The target is a WYL domain-containing protein from Paenibacillus.

Target sequence: MQIQIGQRIEIVYQDRSGKITQRIIDVNGIRNGRIRATCLRNGAPRVFLYNNILAWQPVNKGGAIA

Starting antibody Fv, numbered sequentially along each chain: VH: QVQLVQSGAEVKKPGSSVKVSCKASGGTSSDDNISWVRQAPGQGLEWMGWIDTFIDRTNYAQKFQGRVIITADESSNTAYMELNSLKSEDTAVYYCAKEIEYEGDDDPNEIFAVMGIWGQGTMVTVSS VL: DIVLTQTPLSLPVSLGDQASISCRSSQSLLHSSSDSNLHWYLQKPGQSPKLLIYKATSRQSGVPDRFSGSGSGTDFTLKISRVEAEDLGVYFCSQSRFFTPRTFGAGTKLELK

Structure prediction before any mutation:
């Protein structure tokens, strides 16, 4: 199962200092092992290394309120 | 190590168009934006727009909207800026600049894109 | 658009002087962190601009430590502790606040008295 451009996903991510975070991101681009994304909270640009995503799952972007 | 080499100087008549090229050499930078900035003689710097090759989008400064077309050809590592309906006030040196991504201090995943590598400039002179 | 106001526009110095250049933004250049979207460039005569300082305080690789940037939000300063001949030229501040067009200050010409 591959992450796709245009998806909203929840990720568990380990940064280079070893800190683990959980985030919901909109995927804007995927290239050379890098994911360019937008943080949902403020829309600020973010970059994630694909290999540092420990887990991920799709999140419903629209439709019925959960 | 990355260098940006621009096309040569041009002399144009009012009402015509110019297309300036910007070729990247050395290293690879497939994730960077290319910005275009101009400088009229003796004046300051004016950002014209950029192309984001990562997501295939362009953004133009309002002043140039409708007159500027910024494109890129990935196979040749070349970006282009075309400016139409030239006027004498368009006489300037035109620069391309590659955006370098820097990490945020509080969140290392936050990116700050900064014009870090500049081409040598292309003089465009518009006169009758 | 965000207006950047630089002062002074001309700064005559002797070699070895301390120099200080101010940049004031019409809007805050903070976004989602304490990082300010304010950058400093030097343009020497006949050359392209070169990046000196990014995110208000961070020196670009290869920039001597006599250059320092300070400030946050709306008010920023570039300092040169001891001016050398190679430092002469025009200094620009620039902002890259997310979702707005990039803009530049009008420039400060650092020149010999």
């Amino acid at each position: 199962m591959q992450i796709q451009i245009g998806q909203r996903i929840e990720i568990v991510y380990q940064d280079r200092s070893g800190k683990i975070t959980q985030r919901i991101i909109d995927v804007n681009g995927i290239r050379n092992g890098r994911i360019r994304a937008t943080c949902l909270r403020n829309g600020a640009p973010r970059v994630f290394l694909y290999n540092n995503i420990l887990a991920w799952q799709p999140v419903n972007k629209g439709g019925a309120i959960a | 190590q990355v260098q940006l080499v621009q096309s040569g100087a041009e002399v144009k008549k009012p009402g015509s168009s110019v297309k300036v090229s910007c070729k990247a050499s050395g290293g690879t930078s497939s994730d960077d934006n290319i910005s275009w900035v101009r400088q009229a003689p003796g004046q300051g710097l004016e950002w014209m727009g950029w192309i984001d090759t990562f997501i295939d989008r362009t953004n133009y400064a309002q002043k140039f909207q409708g007159r500027v077309i910024i494109t890129a050809d990935e196979s040749s590592n070349t970006a282009y800026m075309e400016l139409n309906s030239l006027k004498s006030e368009d006489t300037a040196v035109y620069y391309c600049a590659k955006e370098i991504e820097y990490e945020g201090d509080d969140d290392p995943n936050e990116i700050f894109a900064v014009m870090g590598i500049w081409g040598q400039g292309t003089m465009v002179t518009v006169s009758s | 658009d965000i207006v950047l106001t630089q002062t002074p526009l001309s700064l005559p110095v002797s070699l070895g002087d301390q120099a200080s250049i101010s940049c004031r933004s019409s809007q805050s250049l903070l976004h989602s962190s304490s990082d300010s979207n304010l950058h400093w460039y030097l343009q020497k005569p006949g050359q392209s601009p070169k990046l000196l300082i990014y995110k208000a305080t961070s020196r670009q690789s290869g920039v001597p430590d006599r250059f320092s940037g300070s400030g946050s939000g709306t008010d920023f300063t570039l300092k040169i502790s001891r001016v050398e001949a190679e430092d002469l030229g025009v200094y620009f501040c620039s902002q890259s606040r997310f979702f707005t067009p990039r803009t530049f200050g009008a420039g400060t010409k650092l020149e010999l008295k």

Nothing here is measured in a lab: the structures are predicted, and each effect is judged by how a model scores the interface.

## Step 1: VH 54 and 111

The substitutions are F to M at VH position 54 and I to Y at VH position 111. In CDR-H2, F54 rests against target G29, I30, R31 and R36. In CDR-H3, I111 lies along target P45, R46 and V47, with a backbone hydrogen bond to P45.

The modelled interaction gets much weaker, so the starting design remains the incumbent. No reliable pose emerges. Losing a flat ring or crowding a backbone pairing could each be responsible.

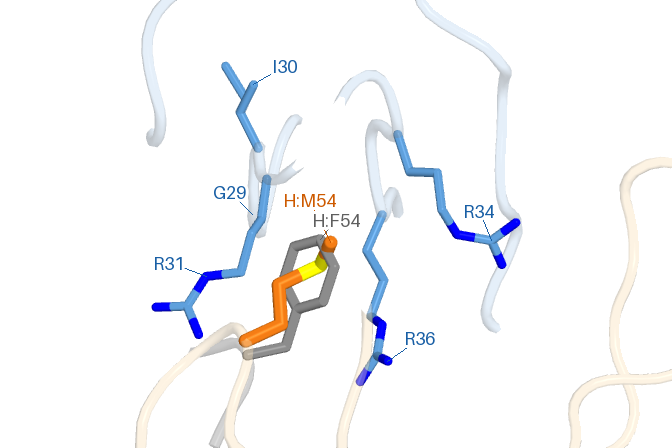
F to M at VH position 54 beside target G29, I30, R31, R34 and R36, with the old side chain gray, the new one orange and target residues blue. Throughout, dashed lines are the polar contacts of just the one model drawn; the text counts only contacts that most of the models share.

## Step 2: VH 108 and VL 98

P to I at VH position 108 accompanies F to L at VL position 98. The proline touches target D15, while the CDR-L3 phenylalanine covers target A44 and P45.

By the score, this pair is far inferior. The model cannot place it confidently. Proline may hold CDR-H3 in shape, and leucine may cover less surface than the ring.

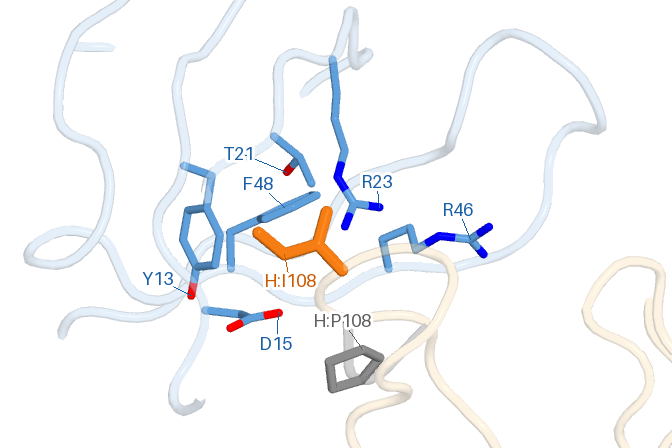
P to I at VH position 108, overlaid on the incumbent's pose, with target Y13, D15, T21, R23, R46 and F48.

## Step 3: VH 53 and 54

Two neighbours change: T to N at VH position 53 and F to Y at VH position 54. T53 makes a backbone hydrogen bond to target R31, part of the patch under F54.

The result is a much weaker modelled interaction, with an uncertain pose. Removing threonine's branch may reshape the loop, while tyrosine's hydroxyl may fit the patch poorly.

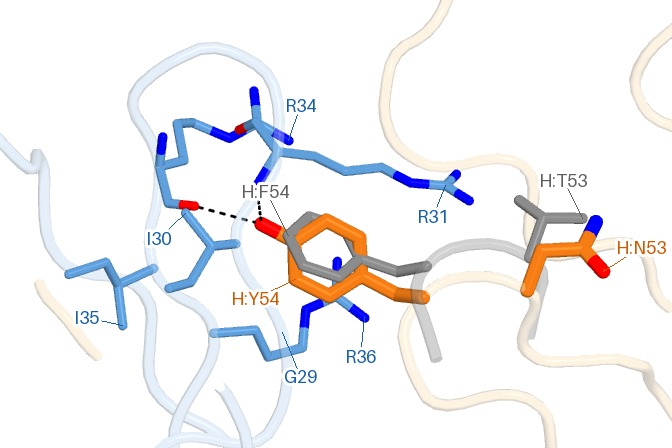
T to N at VH position 53 and F to Y at VH position 54, near target G29, I30, R31 and R36.

## Step 4: VL 32 and 99

This step combines S to T at VL position 32 with F to Y at VL position 99. S32 has no persistent target contact, and F99 touches target G43.

The score is essentially unchanged, and the incumbent stays. VL T32 reaches target A44 and VL Y99 shifts to target P45. However, VL F98 loses target A44, and VH E110 loses its salt bridge to target R46. Gains and losses plausibly cancel.

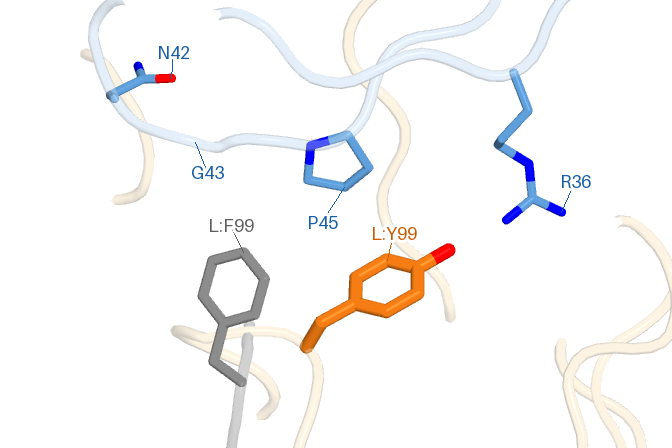
F to Y at VL position 99, with target R36, N42, G43 and P45.

## Step 5: VH 54

Now F to Y at VH position 54 comes alone, adding a hydroxyl to the ring over target G29, I30, R31 and R36.

The modelled interaction weakens, and the pose is unreliable. The site seems to prefer a wholly nonpolar ring. The larger drop in step 3 suggests that VH N53 carries an additional cost there.

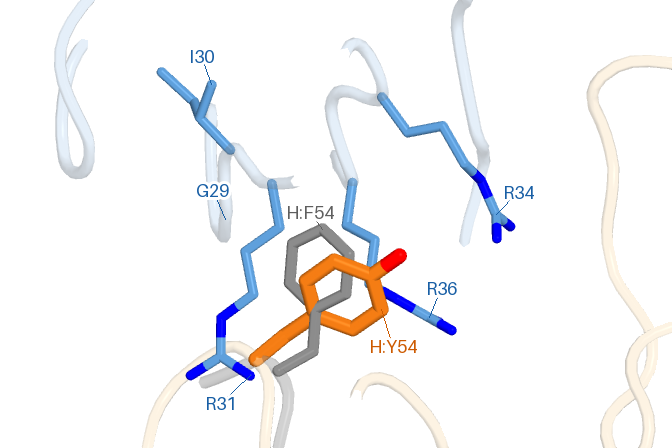
F to Y at VH position 54, with target G29, I30, R31, R34 and R36.

## Step 6: VH 108 and VL 32

P to V at VH position 108 joins S to A at VL position 32. Only the proline has a steady partner, target D15.

This variant is inferior by the score and has no dependable pose. As in step 2, a branched residue may loosen a turn that proline restrains, though neither step isolates that change.

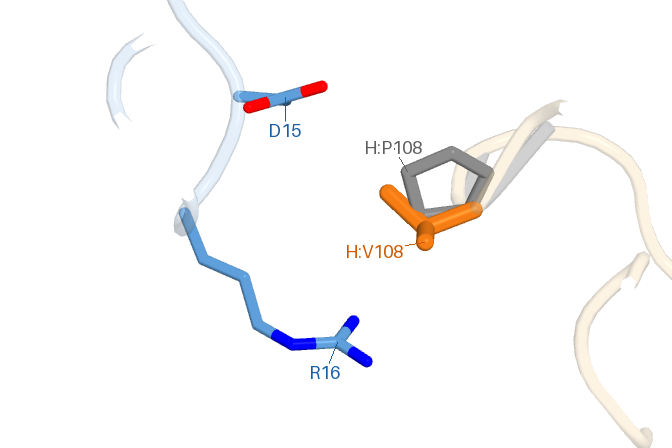
P to V at VH position 108, near target D15 and R16.

## Step 7: VL 37

The single substitution is N to L at VL position 37, a CDR-L1 residue with no regular target contact.

A weaker modelled interaction follows. The pose is uncertain, and contacts do not explain the loss. The asparagine may support nearby binder loops.

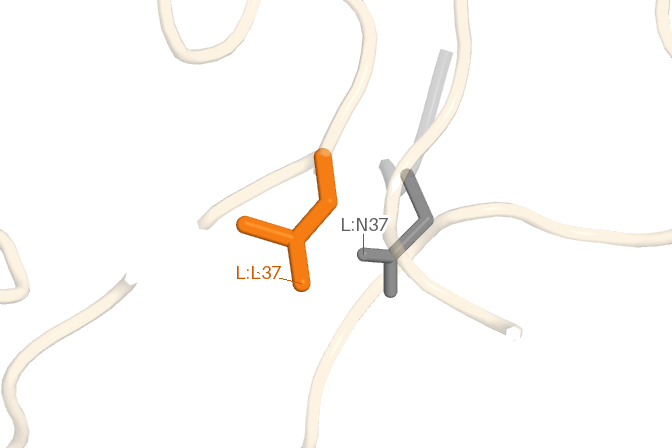
N to L at VL position 37, with no target residue near enough to draw.

## Step 8: VH 107

D to Y at VH position 107 replaces a carboxylate that forms salt bridges with target R23 and R46.

By the score, tyrosine is inferior. Its contacts cannot be read reliably, but a neutral ring probably cannot replace a negative charge between two arginines.

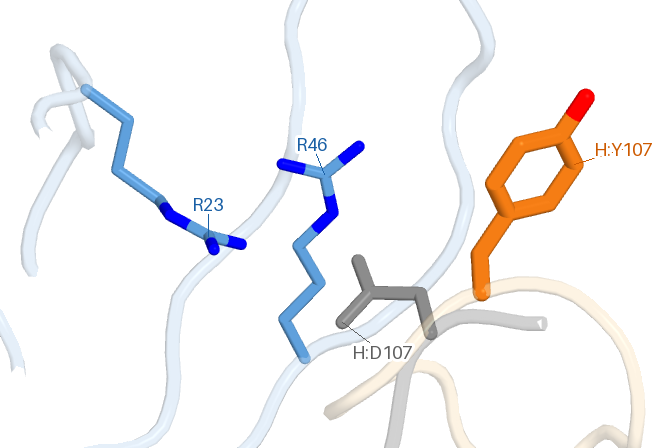
D to Y at VH position 107, with target R23 and R46.

## Step 9: VH 32 and 101

D to I at VH position 32 comes with E to D at VH position 101. D32 has no steady target partner, whereas E101 forms salt bridges with target R34 and R36.

The modelled interaction gets stronger, and both substitutions enter the incumbent. VH I32 still lacks a steady contact, and VH D101 keeps only the bridge to R36, so contacts do not explain the gain. Either change might help the loops settle.

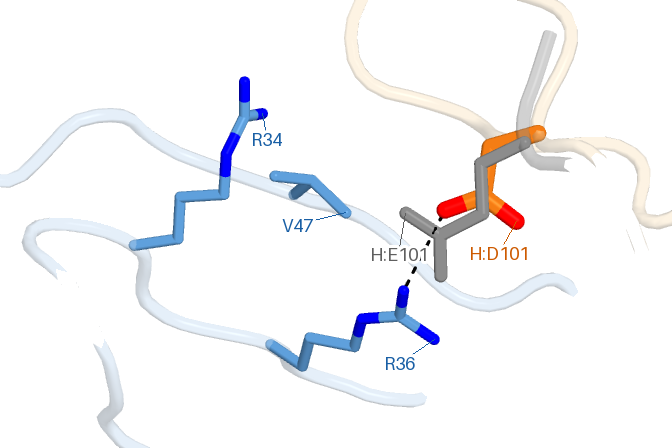
E to D at VH position 101, with target R34, R36 and V47.

## Step 10: VH 109

Next is N to Y at VH position 109. The asparagine sits against target R23 and F48 and hydrogen bonds to R23 and the backbone of target V47.

The modelled interaction weakens sharply, leaving no trustworthy pose. A small amide seems suited to this network, where a bulky ring could push the paired backbones apart.

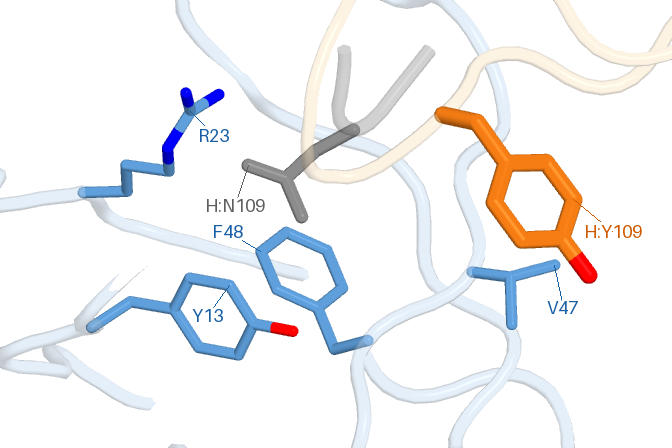
N to Y at VH position 109, with target Y13, R23, V47 and F48.

## Step 11: VH 52 and 54

D to R at VH position 52 is paired with F to L at VH position 54. D52 forms a salt bridge with target R36. In this incumbent, F54 touches target G29, I30, R31, R34 and R36.

The pair is far inferior by the score, and its placement is uncertain. Reversing the charge probably repels target R36, while leucine may fill the adjacent patch poorly.

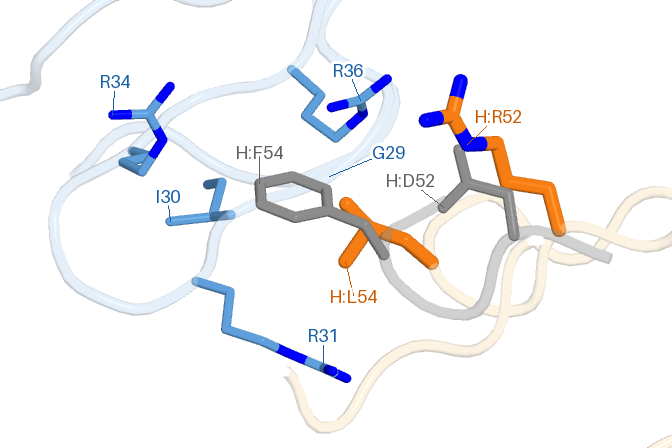
D to R at VH position 52 and F to L at VH position 54, with target G29, I30, R31, R34 and R36.

## Step 12: VH 54 and 109

Here F to L at VH position 54 accompanies N to G at VH position 109. The ring covers the patch around target I30, and the asparagine engages target R23, V47 and F48.

The modelled interaction becomes much weaker. No pose is convincing. Glycine removes the amide and adds flexibility, but its share of the loss cannot be separated from leucine's.

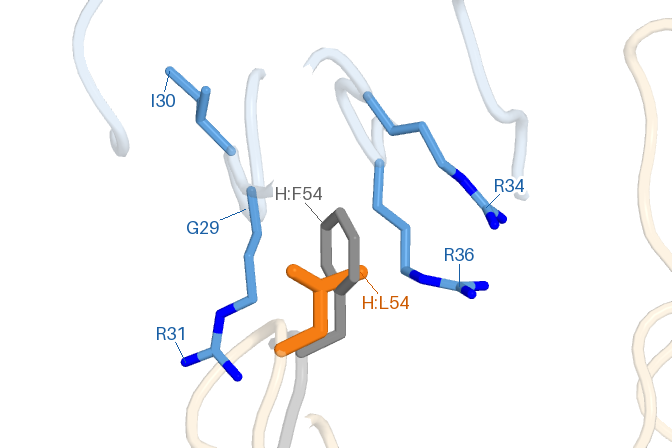
F to L at VH position 54, with target G29, I30, R31, R34 and R36.

## Step 13: VH 31 and VL 99

The substitutions are D to E at VH position 31 and F to L at VL position 99. In CDR-H1, D31 now lies against target R31 and forms a salt bridge with it. VL F99 touches target G43.

Superior by the score, this variant becomes the incumbent. VH E31 still touches target R31 but bridges to target R34, and VL L99 keeps the G43 contact. VH E110 loses its hold on target R46. Glutamate's longer reach may help, although leucine could also contribute.

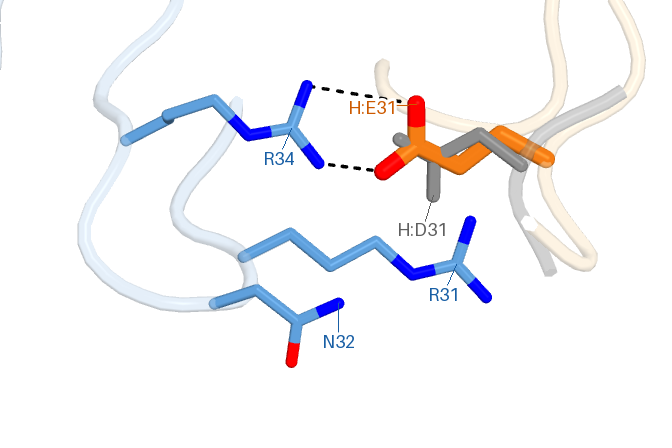
D to E at VH position 31, with target R31, N32 and R34.

## Step 14: VH 113

A to Q at VH position 113 lengthens a CDR-H3 side chain that has no lasting target contact.

The modelled interaction strengthens, and the substitution is carried forward. Glutamine only grazes target R36, but VH E110 regains its packing and salt bridge with target R46. The benefit may therefore be indirect, through the seating of the loop.

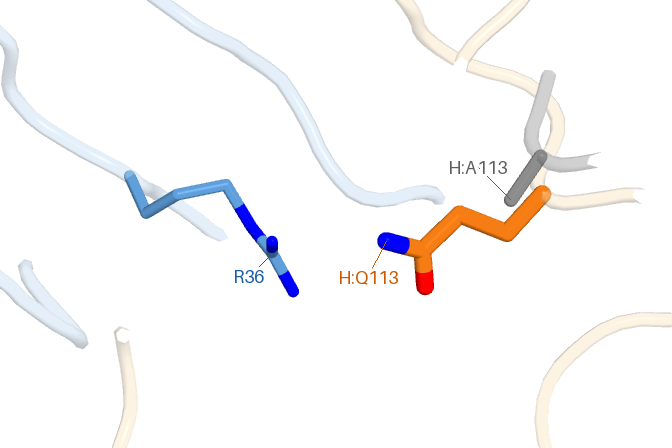
A to Q at VH position 113, beside target R36.

## Step 15: VH 54 and VL 98

This step makes F to L at both VH position 54 and VL position 98. The first ring covers the patch around target I30, and the second spans target G43, A44 and P45.

The variant is far inferior by the score and cannot be placed reliably. Both surfaces may favor broad, flat side chains, though the two effects are confounded.

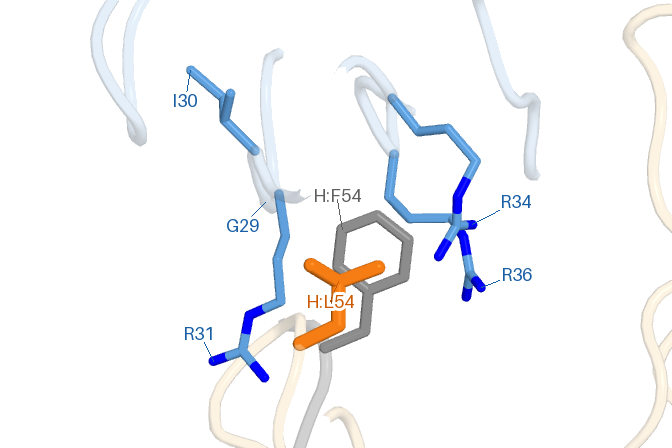
F to L at VH position 54, beside target G29, I30, R31, R34 and R36.

## Step 16: VH 30 and 54

S to T at VH position 30 joins F to L at VH position 54. S30 just brushes target R31, while F54 contacts target G29, I30, R31, R34 and R36.

The modelled interaction is much weaker, and the incumbent stands. VH T30 hydrogen bonds to target R31, and VH D101 recovers a bridge to target R36 that the incumbent lacks. VH L54, however, loses target I30 and R34. That lost packing probably outweighs the polar gains, consistent with the large drop in every variant carrying this leucine.

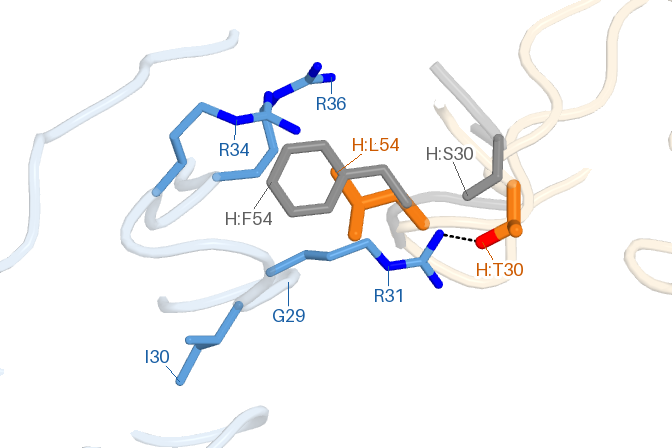
S to T at VH position 30 and F to L at VH position 54, with target G29, I30, R31, R34 and R36.

## What the predictions favor

The best design is the incumbent from step 14, far superior to the start by the score. It carries VH E31, I32, D101 and Q113, together with VL L99.

Its sequence: VH: QVQLVQSGAEVKKPGSSVKVSCKASGGTSSEINISWVRQAPGQGLEWMGWIDTFIDRTNYAQKFQGRVIITADESSNTAYMELNSLKSEDTAVYYCAKEIDYEGDDDPNEIFQVMGIWGQGTMVTVSS VL: DIVLTQTPLSLPVSLGDQASISCRSSQSLLHSSSDSNLHWYLQKPGQSPKLLIYKATSRQSGVPDRFSGSGSGTDFTLKISRVEAEDLGVYFCSQSRFLTPRTFGAGTKLELK

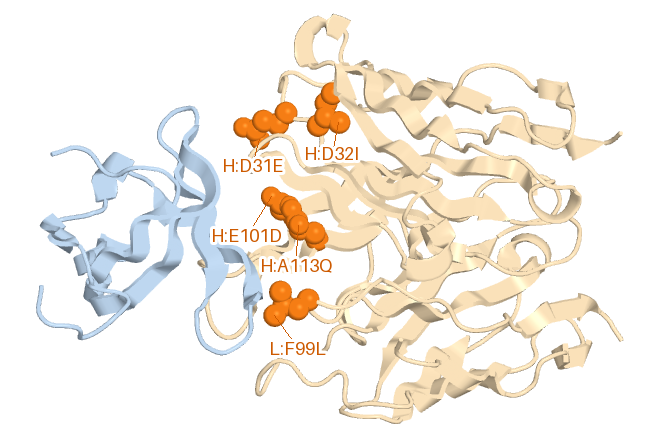
The whole final complex, with the target pale blue, the binder pale orange and side chains that differ from the start as orange spheres.

The predictions favor acidic side chains facing this arginine-rich site. VH E31 pairs with target R34, VH D52 with R36, VH framework E74 with R31, VH E103 with R16, VH D107 with R23 and R46, and VH E110 with R46.

They also favor close shape matching: phenylalanine at VH 54 over the patch around target I30, and probably at VL 98 over target G43 to P45. A compact amide at VH 109 and an aliphatic residue at VH 111 accompany backbone pairing with target V47 and P45, perhaps supported by VH P108. VL 99 appears more tolerant, and VH 113 benefits from glutamine.

On this evidence, avoid replacing VH F54, even with tyrosine, or putting a bulky ring at VH 107 or 109. Reversing the charge at VH 52 and removing the proline at VH 108 also look unfavorable, though neither is tested alone. Keep VL N37 as well, since leucine there weakens the modelled interaction even though the asparagine has no steady target contact.